# Redesigning a minibinder for a DUF4440 protein

The target was a DUF4440 domain-containing protein from Actinomycetes.

Target sequence: MRENDEVGQVLELERQLQRAETRRDRSRLVALLADDFVEIGASGVVWTKQSILELLGGESTADGIIEVHDLSGRILDVGVVLVQWTSRRSGRRARRSSIWRRTSDGWELVHHQGTPVVDGPPDRTG

Starting binder: MTEEELIRRLARALARAFGIPYGEAARRLEEDPDMGYDSLFESSLYGLSDEQLERYFEIVKENEERR

Backbone model:
Amino acid sequence: MRENDEVGQVLELERQLQRAETRRDRSRLVALLADDFVEIGASGVVWTKQSILELLGGESTADGIIEVHDLSGRILDVGVVLVQWTSRRSGRRARRSSIWRRTSDGWELVHHQGTPVVDGPPDRTG
Amino acid sequence: MTEEELIRRLARALARAFGIPYGEAARRLEEDPDMGYDSLFESSLYGLSDEQLERYFEIVKENEERR
Repeated sequence: MRENDEVGQVLELERQLQRAETRRDRSRLVALLADDFVEIGASGVVWTKQSILELLGGESTADGIIEVHDLSGRILDVGVVLVQWTSRRSGRRARRSSIWRRTSDGWELVHHQGTPVVDGPPDRTG
Repeated sequence: MTEEELIRRLARALARAFGIPYGEAARRLEEDPDMGYDSLFESSLYGLSDEQLERYFEIVKENEERR
């Protein structure tokens, strides 16, 4: 019973992170990201909470939308949830994993990694 | 802003951050498109100033030079 509630809560948080409204809200992001948060980007770049927050706050509003597909979660341990999904943006796909950790006030994102899906291997049509 | 305009802005920022000519920066982006779509939070690239885009590529460069 509680397990389904916790996974559902974490999946909703993962979806909220993808919304432009949330990413424009600096105090919300500070609350959702663990102080030791790390992201391994599609190119292998390591992003930290500081470097992500350093890039937020641009003056123009971007309308880029990242699509969330096949979102699922499972409990790895008490207070630790793994989330997996496939992103799609501008025709590009990546398989993504997130690890969320429970806090006294809710949940925080500890780790994220995206692995690009290679667009259509040549199938020898040319 | 169009995706074409964003790509040109990315190439200029990459060129400045890496200290290379624009043509070379543009070619690198064509050869490695993931360079412009790296982070879960990258949707902000459309909203970043040119200065922030340069900082984005400085972080990328620092990661390539370290480990």

Every structure here was computed, and every effect came from comparing modelled interfaces rather than from measurement.

## The binder's central loop and its neighbours

The first trial, Y37F, was predicted to be beneficial and became the working design. In the binder's central loop, Tyr37 had rested against target Arg89 and Arg92, whereas Phe37 lay against Arg89 alone. The change removed only a hydroxyl, so a plain ring may suit these arginines better, although no new contact explained the gain.

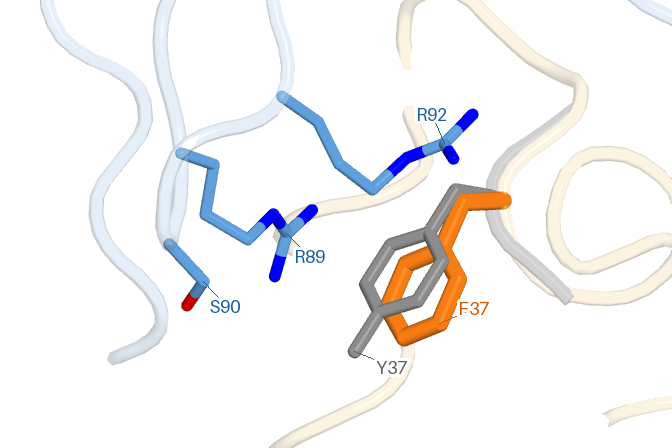
Y37F beside target Arg89, Ser90 and Arg92, with the old side chain gray, the new one orange and target residues blue. Each close-up shows one of several predicted models, with close polar atoms joined by dashes; only those that persist from model to model count as bonds in the text.

D34W+L40M was also predicted to be beneficial, and both changes were kept. Binder Asp34 had formed a salt bridge with target Arg92 and touched Ala42 and Pro116. Tryptophan gave up the charge pairing but covered all three, plus target Arg93 and Ala94. Binder Met40 retained leucine's backbone hydrogen bonds and its contact with target His112, exchanging Trp85 for Leu17 and Glu39. Either the broad ring or the flexible methionine could have improved the fit.

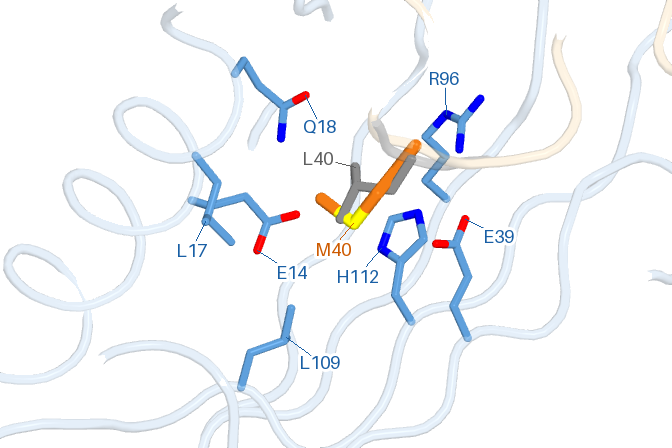
L40M among target Leu17, Gln18, Glu39 and His112.

The prediction for W34F+G47K was deleterious, so the working design stayed as it was. Binder Phe34 reached the same target residues as tryptophan, with a smaller ring. Lys47 met target Thr61, where glycine had only grazed Ser60 and Ala62, and the binder's third helix lost hydrogen bonds to target Gly64 and Arg23. Reduced ring surface or a nudged helix might have been responsible.

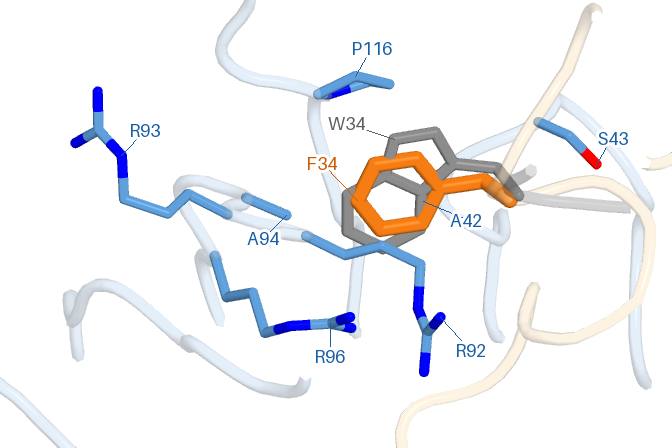
W34F against target Ala42, Arg92, Arg93, Ala94 and Pro116.

Next came E3L+F41I, predicted to be deleterious and set aside. Glu3, in the binder's first helix, had made salt bridges to target Arg89 and Arg92 and a hydrogen bond to Ser90, which a leucine side chain cannot supply. In the loop, Phe41 had touched target Arg23, Ile52 and Leu56, while isoleucine reached only Ile52 and Leu55. Both lost charge pairing and lost aromatic packing were plausible costs.

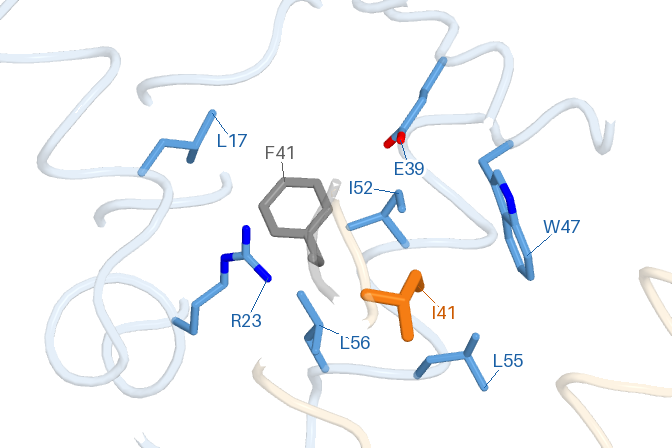
F41I near target Arg23, Ile52, Leu55 and Leu56.

## The third helix and the loops around it

P33S+E42R+S44R+R55F was predicted to be strongly deleterious and was discarded. Binder Ser33 gained a backbone hydrogen bond to target Arg92. Residue 42 left target Ile66 for Leu55, and Arg44 lay against target Arg23 and Gly64, replacing serine's hydrogen bond to Arg23. Binder Phe55 kept its neighbours but lost the salt bridge to target Glu54. That loss, or placing one positive charge beside another, may have outweighed the new contacts.

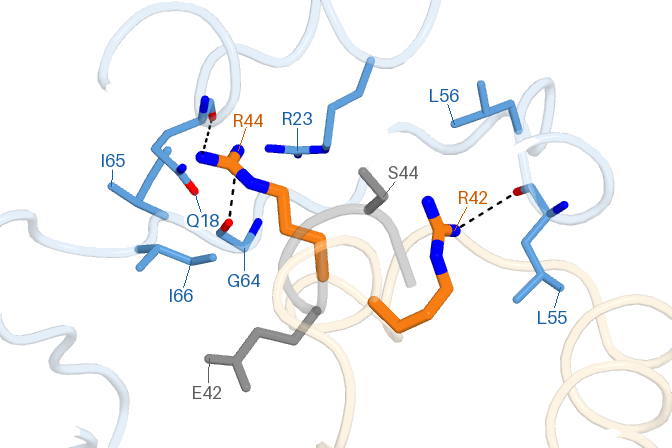
S44R and E42R with target Arg23, Leu55, Gly64 and Ile66.

A strongly deleterious effect was likewise predicted for E3M+W34F+F37L+Y46F, which was not kept. The binder again lost the salt bridges of Glu3, and Phe34 no longer reached target Arg92 or Ala94. Leu37 still touched target Arg92, but removing the hydroxyl of binder Tyr46 cost a hydrogen bond to target Arg89. Together, these changes probably loosened the hold on this positively charged patch.

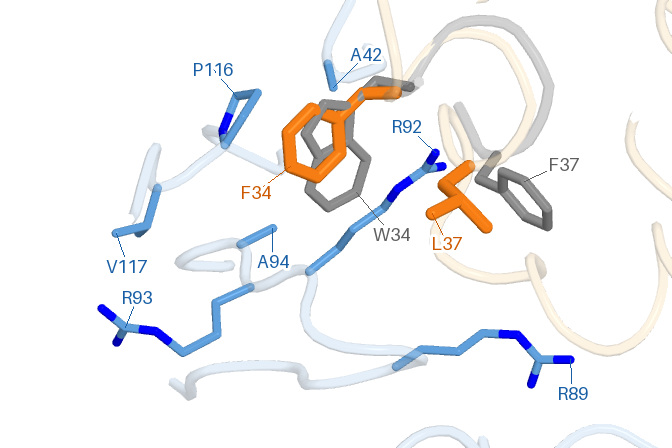
W34F and F37L near target Ala42, Arg89, Arg92 and Pro116.

F41Y+Q52I, predicted to be deleterious, was dropped too. Binder Tyr41 abandoned phenylalanine's site among target Arg23, Ile52 and Leu56 for Leu17, Leu109 and His112, perhaps because the original site could not accommodate a hydroxyl. Binder Ile52 leaned on target Leu55 but lacked glutamine's hydrogen bond to that residue's backbone. The third helix also lost contacts with target Arg23 and Gly64.

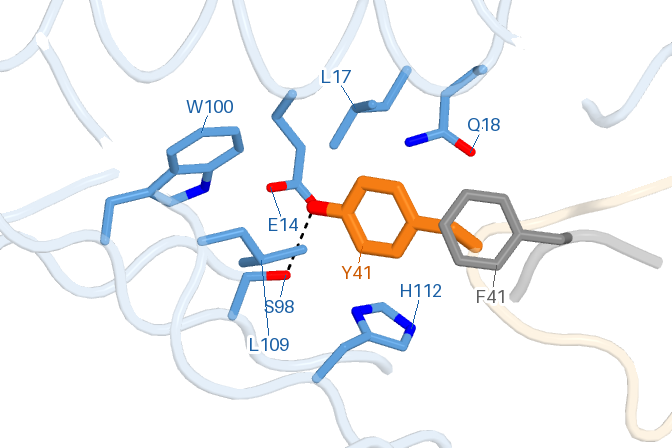
F41Y with target Leu17, Leu109 and His112.

M35L+S44A+L48M+N63S was predicted to be beneficial, and all four changes entered the working design. Binder Met48 settled against target Leu55, which leucine had only brushed, while residue 35 remained at the fringe of target Ser43. Binder Ser63 made less packing contact than asparagine but preserved the hydrogen bond to the backbone of target Val46. Ala44 gave up the hydrogen bond to target Arg23, suggesting that it was dispensable. Methionine's longer reach may have helped, but the trial did not isolate it.

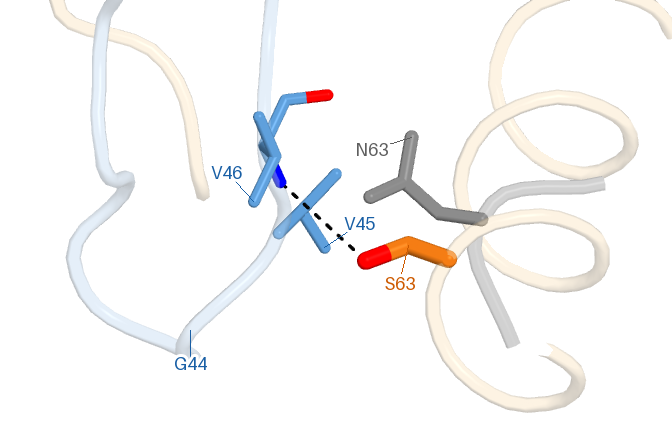
N63S beside target Gly44, Val45 and Val46.

## The binder's periphery and C-terminal end

For R28K the prediction was neutral, and arginine stayed. Neither side chain at this position in the binder's second helix made lasting contact with the target, and the charge was conserved, which probably left the interface undisturbed.

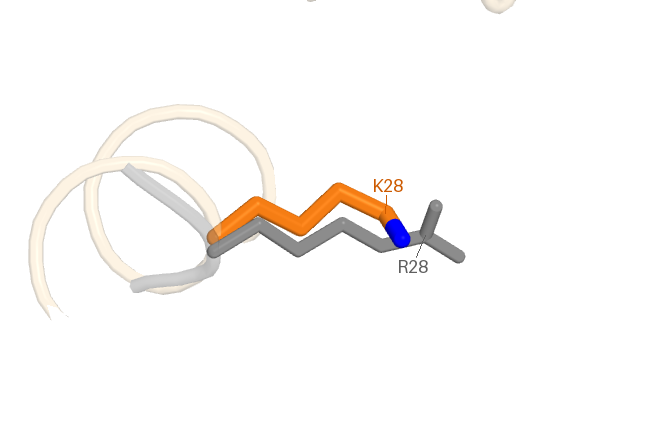
R28K, with no target residue close enough to be drawn.

R66W+R67F was also predicted to be neutral and was not adopted. The binder's terminal arginines had only skimmed the target strand from Gly44 to Val46, whereas both new rings rested on Val46. Added contact thus brought no clear gain, possibly because a chain end is too mobile to anchor it.

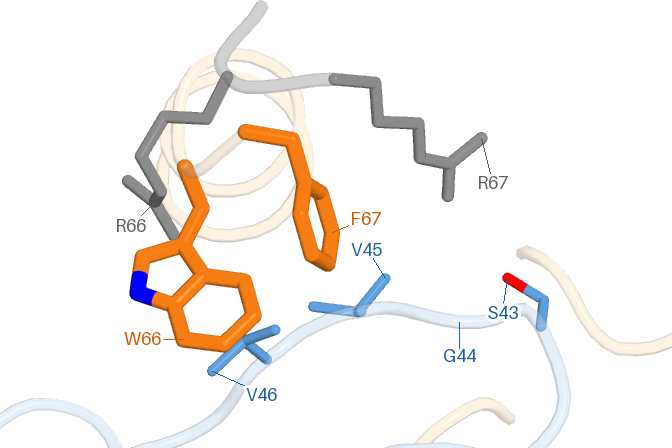
R66W and R67F near target Gly44, Val45 and Val46.

The pair L14M+E64L was predicted to be beneficial and was carried forward. Binder Glu64 had lacked a steady partner, but leucine reached target Val45, a natural match of nonpolar side chains. Binder Leu35 also gained a backbone hydrogen bond to target Ser43. Residue 14, in the first helix, had no lasting target contact before or after, although an indirect contribution could not be excluded.

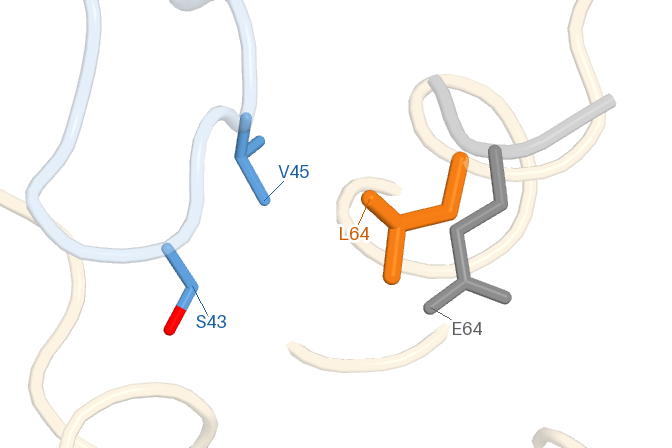
E64L beside target Ser43 and Val45.

## The fourth helix and adjoining contacts

D32R+Y46D+Y56E+I59R was predicted to be strongly deleterious and was rejected. Binder Tyr56 and Ile59 had covered target Trp47, along with Leu55 and Ser51 respectively. Tyr46 had lain against target Gly64 and Arg89, and Asp32 had hydrogen-bonded to target Ser43. The variant could not be placed reliably, so its contacts were unknown. Putting charges against a largely nonpolar surface was a likely cause, since burying them strips away their water.

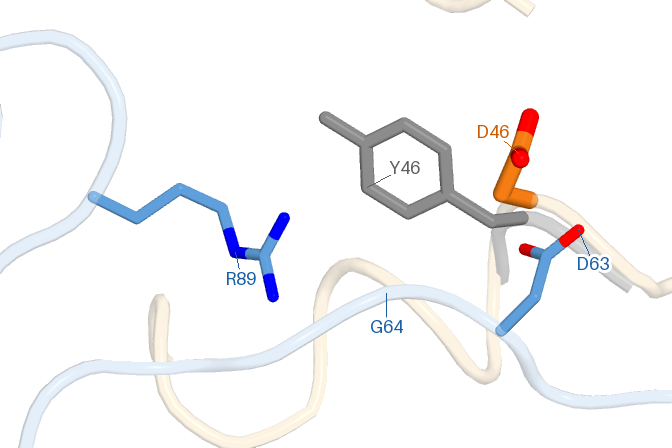
Y46D laid onto the earlier design's pose, near target Asp63, Gly64 and Arg89.

With Q52Y+F57M the predicted effect was beneficial, and both changes joined the working design. Binder Gln52 had by then only grazed the end of a target helix, whereas tyrosine lay against Gly57 and Gly58 there. Glycines leave the backbone exposed, which may have offered the ring a flat resting place. Binder residue 57 made no steady target contact in either form, so its share was unclear.

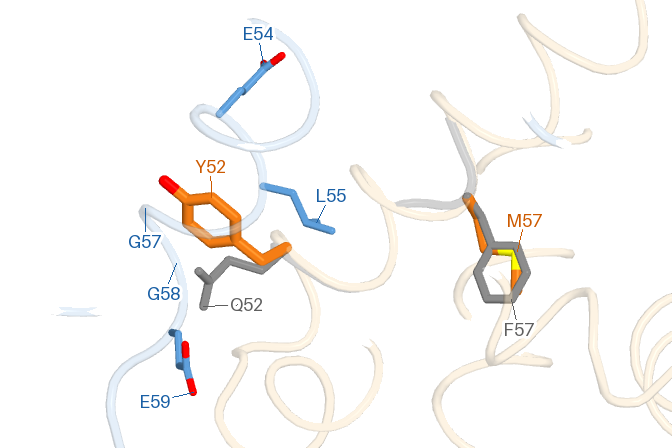
Q52Y and F57M with target Leu55, Gly57, Gly58 and Glu59.

## Backbone contacts and packing around the central loop

The combination D38M+M40H+G47L+R55D was predicted to be strongly deleterious and was left behind. Binder Asp38 had hydrogen-bonded to target Trp47 and to the backbone of Ala42, Ser43 and Gly44, a network that methionine's side chain cannot reproduce. Met40 had touched target Glu39 and His112, Gly47 had made backbone hydrogen bonds with target Ser60, and Arg55 had paired with target Glu54. No dependable placement emerged for the variant. Lost hydrogen bonds, crowding and charge reversal could all have contributed.

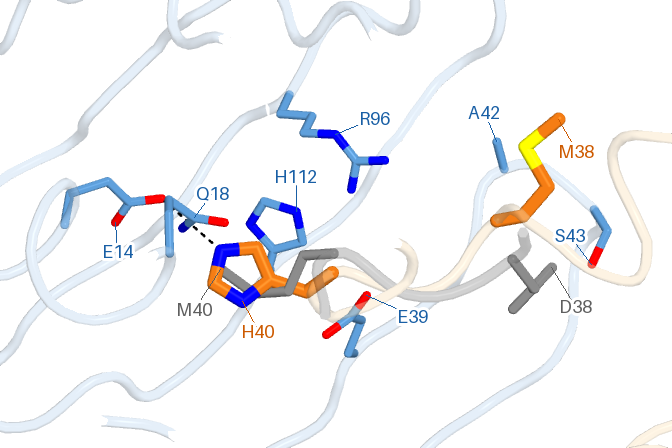
M40H and D38M with target Glu39, Ala42, Ser43 and His112.

S43D+R67L came out as neutral in the prediction, leaving the working design unchanged. Binder Ser43 had hydrogen-bonded to the backbone of target Gly64 and Ile66. Aspartate bonded to Ile65 and Ile66 instead and lay against all three, apparently an even trade. Binder residue 67 had no steady partner either way.

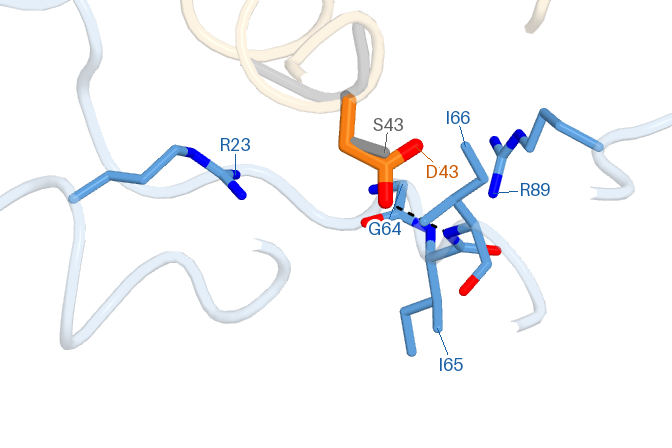
S43D beside target Gly64, Ile65 and Ile66.

F41V+M48Y was predicted to be strongly deleterious and was not retained. Binder Phe41 had sat among target Leu17, Arg23, Ile52 and Leu56, but valine touched only Leu55 and Leu56. Tyr48 gained a hydrogen bond to the backbone of target Leu55 while losing methionine's contacts with Leu56, Gly58 and Glu59. Binder Asp32 and Asp38 also lost hydrogen bonds, although Asp38 gained another, suggesting that the loop had shifted.

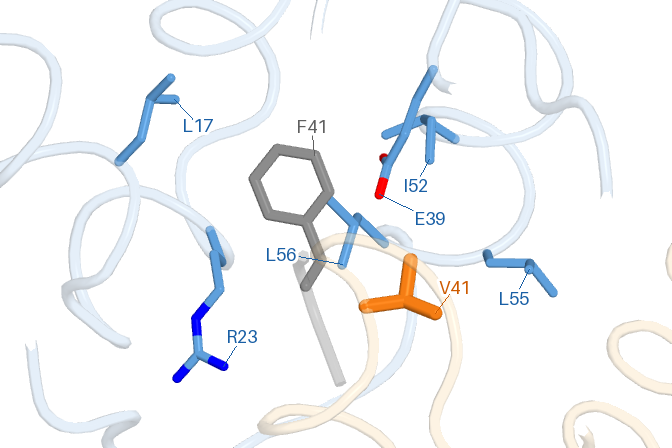
F41V among target Leu17, Arg23, Ile52, Leu55 and Leu56.

## The whole interface

The best design carried Y37F+D34W+L40M+M35L+S44A+L48M+N63S+L14M+E64L+Q52Y+F57M. Together these changes were predicted to be strongly beneficial relative to the start, and the interface was modelled with confidence.

Final binder: MTEEELIRRLARAMARAFGIPYGEAARRLEEDPWLGFDSMFESALYGMSDEYLERYMEIVKESLERR

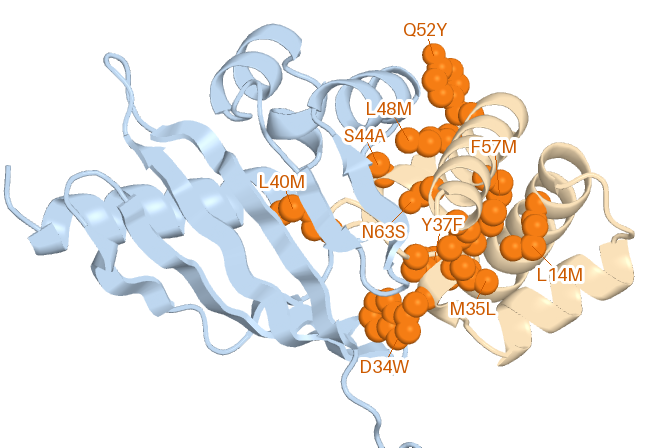
The final complex, with the target pale blue, the binder pale orange and side chains that differ from the start as orange spheres.

Most changes were tested in groups, so the preferences of single positions remained inferences. In the binder's central loop, the predictions favored a broad ring at 34 over target Ala42 and Pro116, phenylalanine over tyrosine at 37, and aspartate at 38 to bond with the target backbone. They also favored a flexible nonpolar chain at 40 near target His112 and phenylalanine at 41 against target Ile52 and Leu56.

Further along the binder, they favored nonpolar or aromatic side chains at 48, 52, 56, 59 and 60, covering target Val45, Trp47 and the helix around Leu55. Leucine at 64 may have helped, though its contact did not persist in the final model. Polar support came from binder Glu3, Glu42 and Tyr46 facing target Arg89 and Arg92, from Arg55 facing target Glu54, and from Ser43, Gly47 and Ser63 bonding to the target backbone.

The predictions argued against sets of changes that shrank binder Trp34, replaced Phe41 or Asp38, enlarged Gly47, removed the salt bridges of Glu3 or Arg55, or put charges against target Trp47. New nonpolar side chains at the binder's last two positions offered no predicted advantage.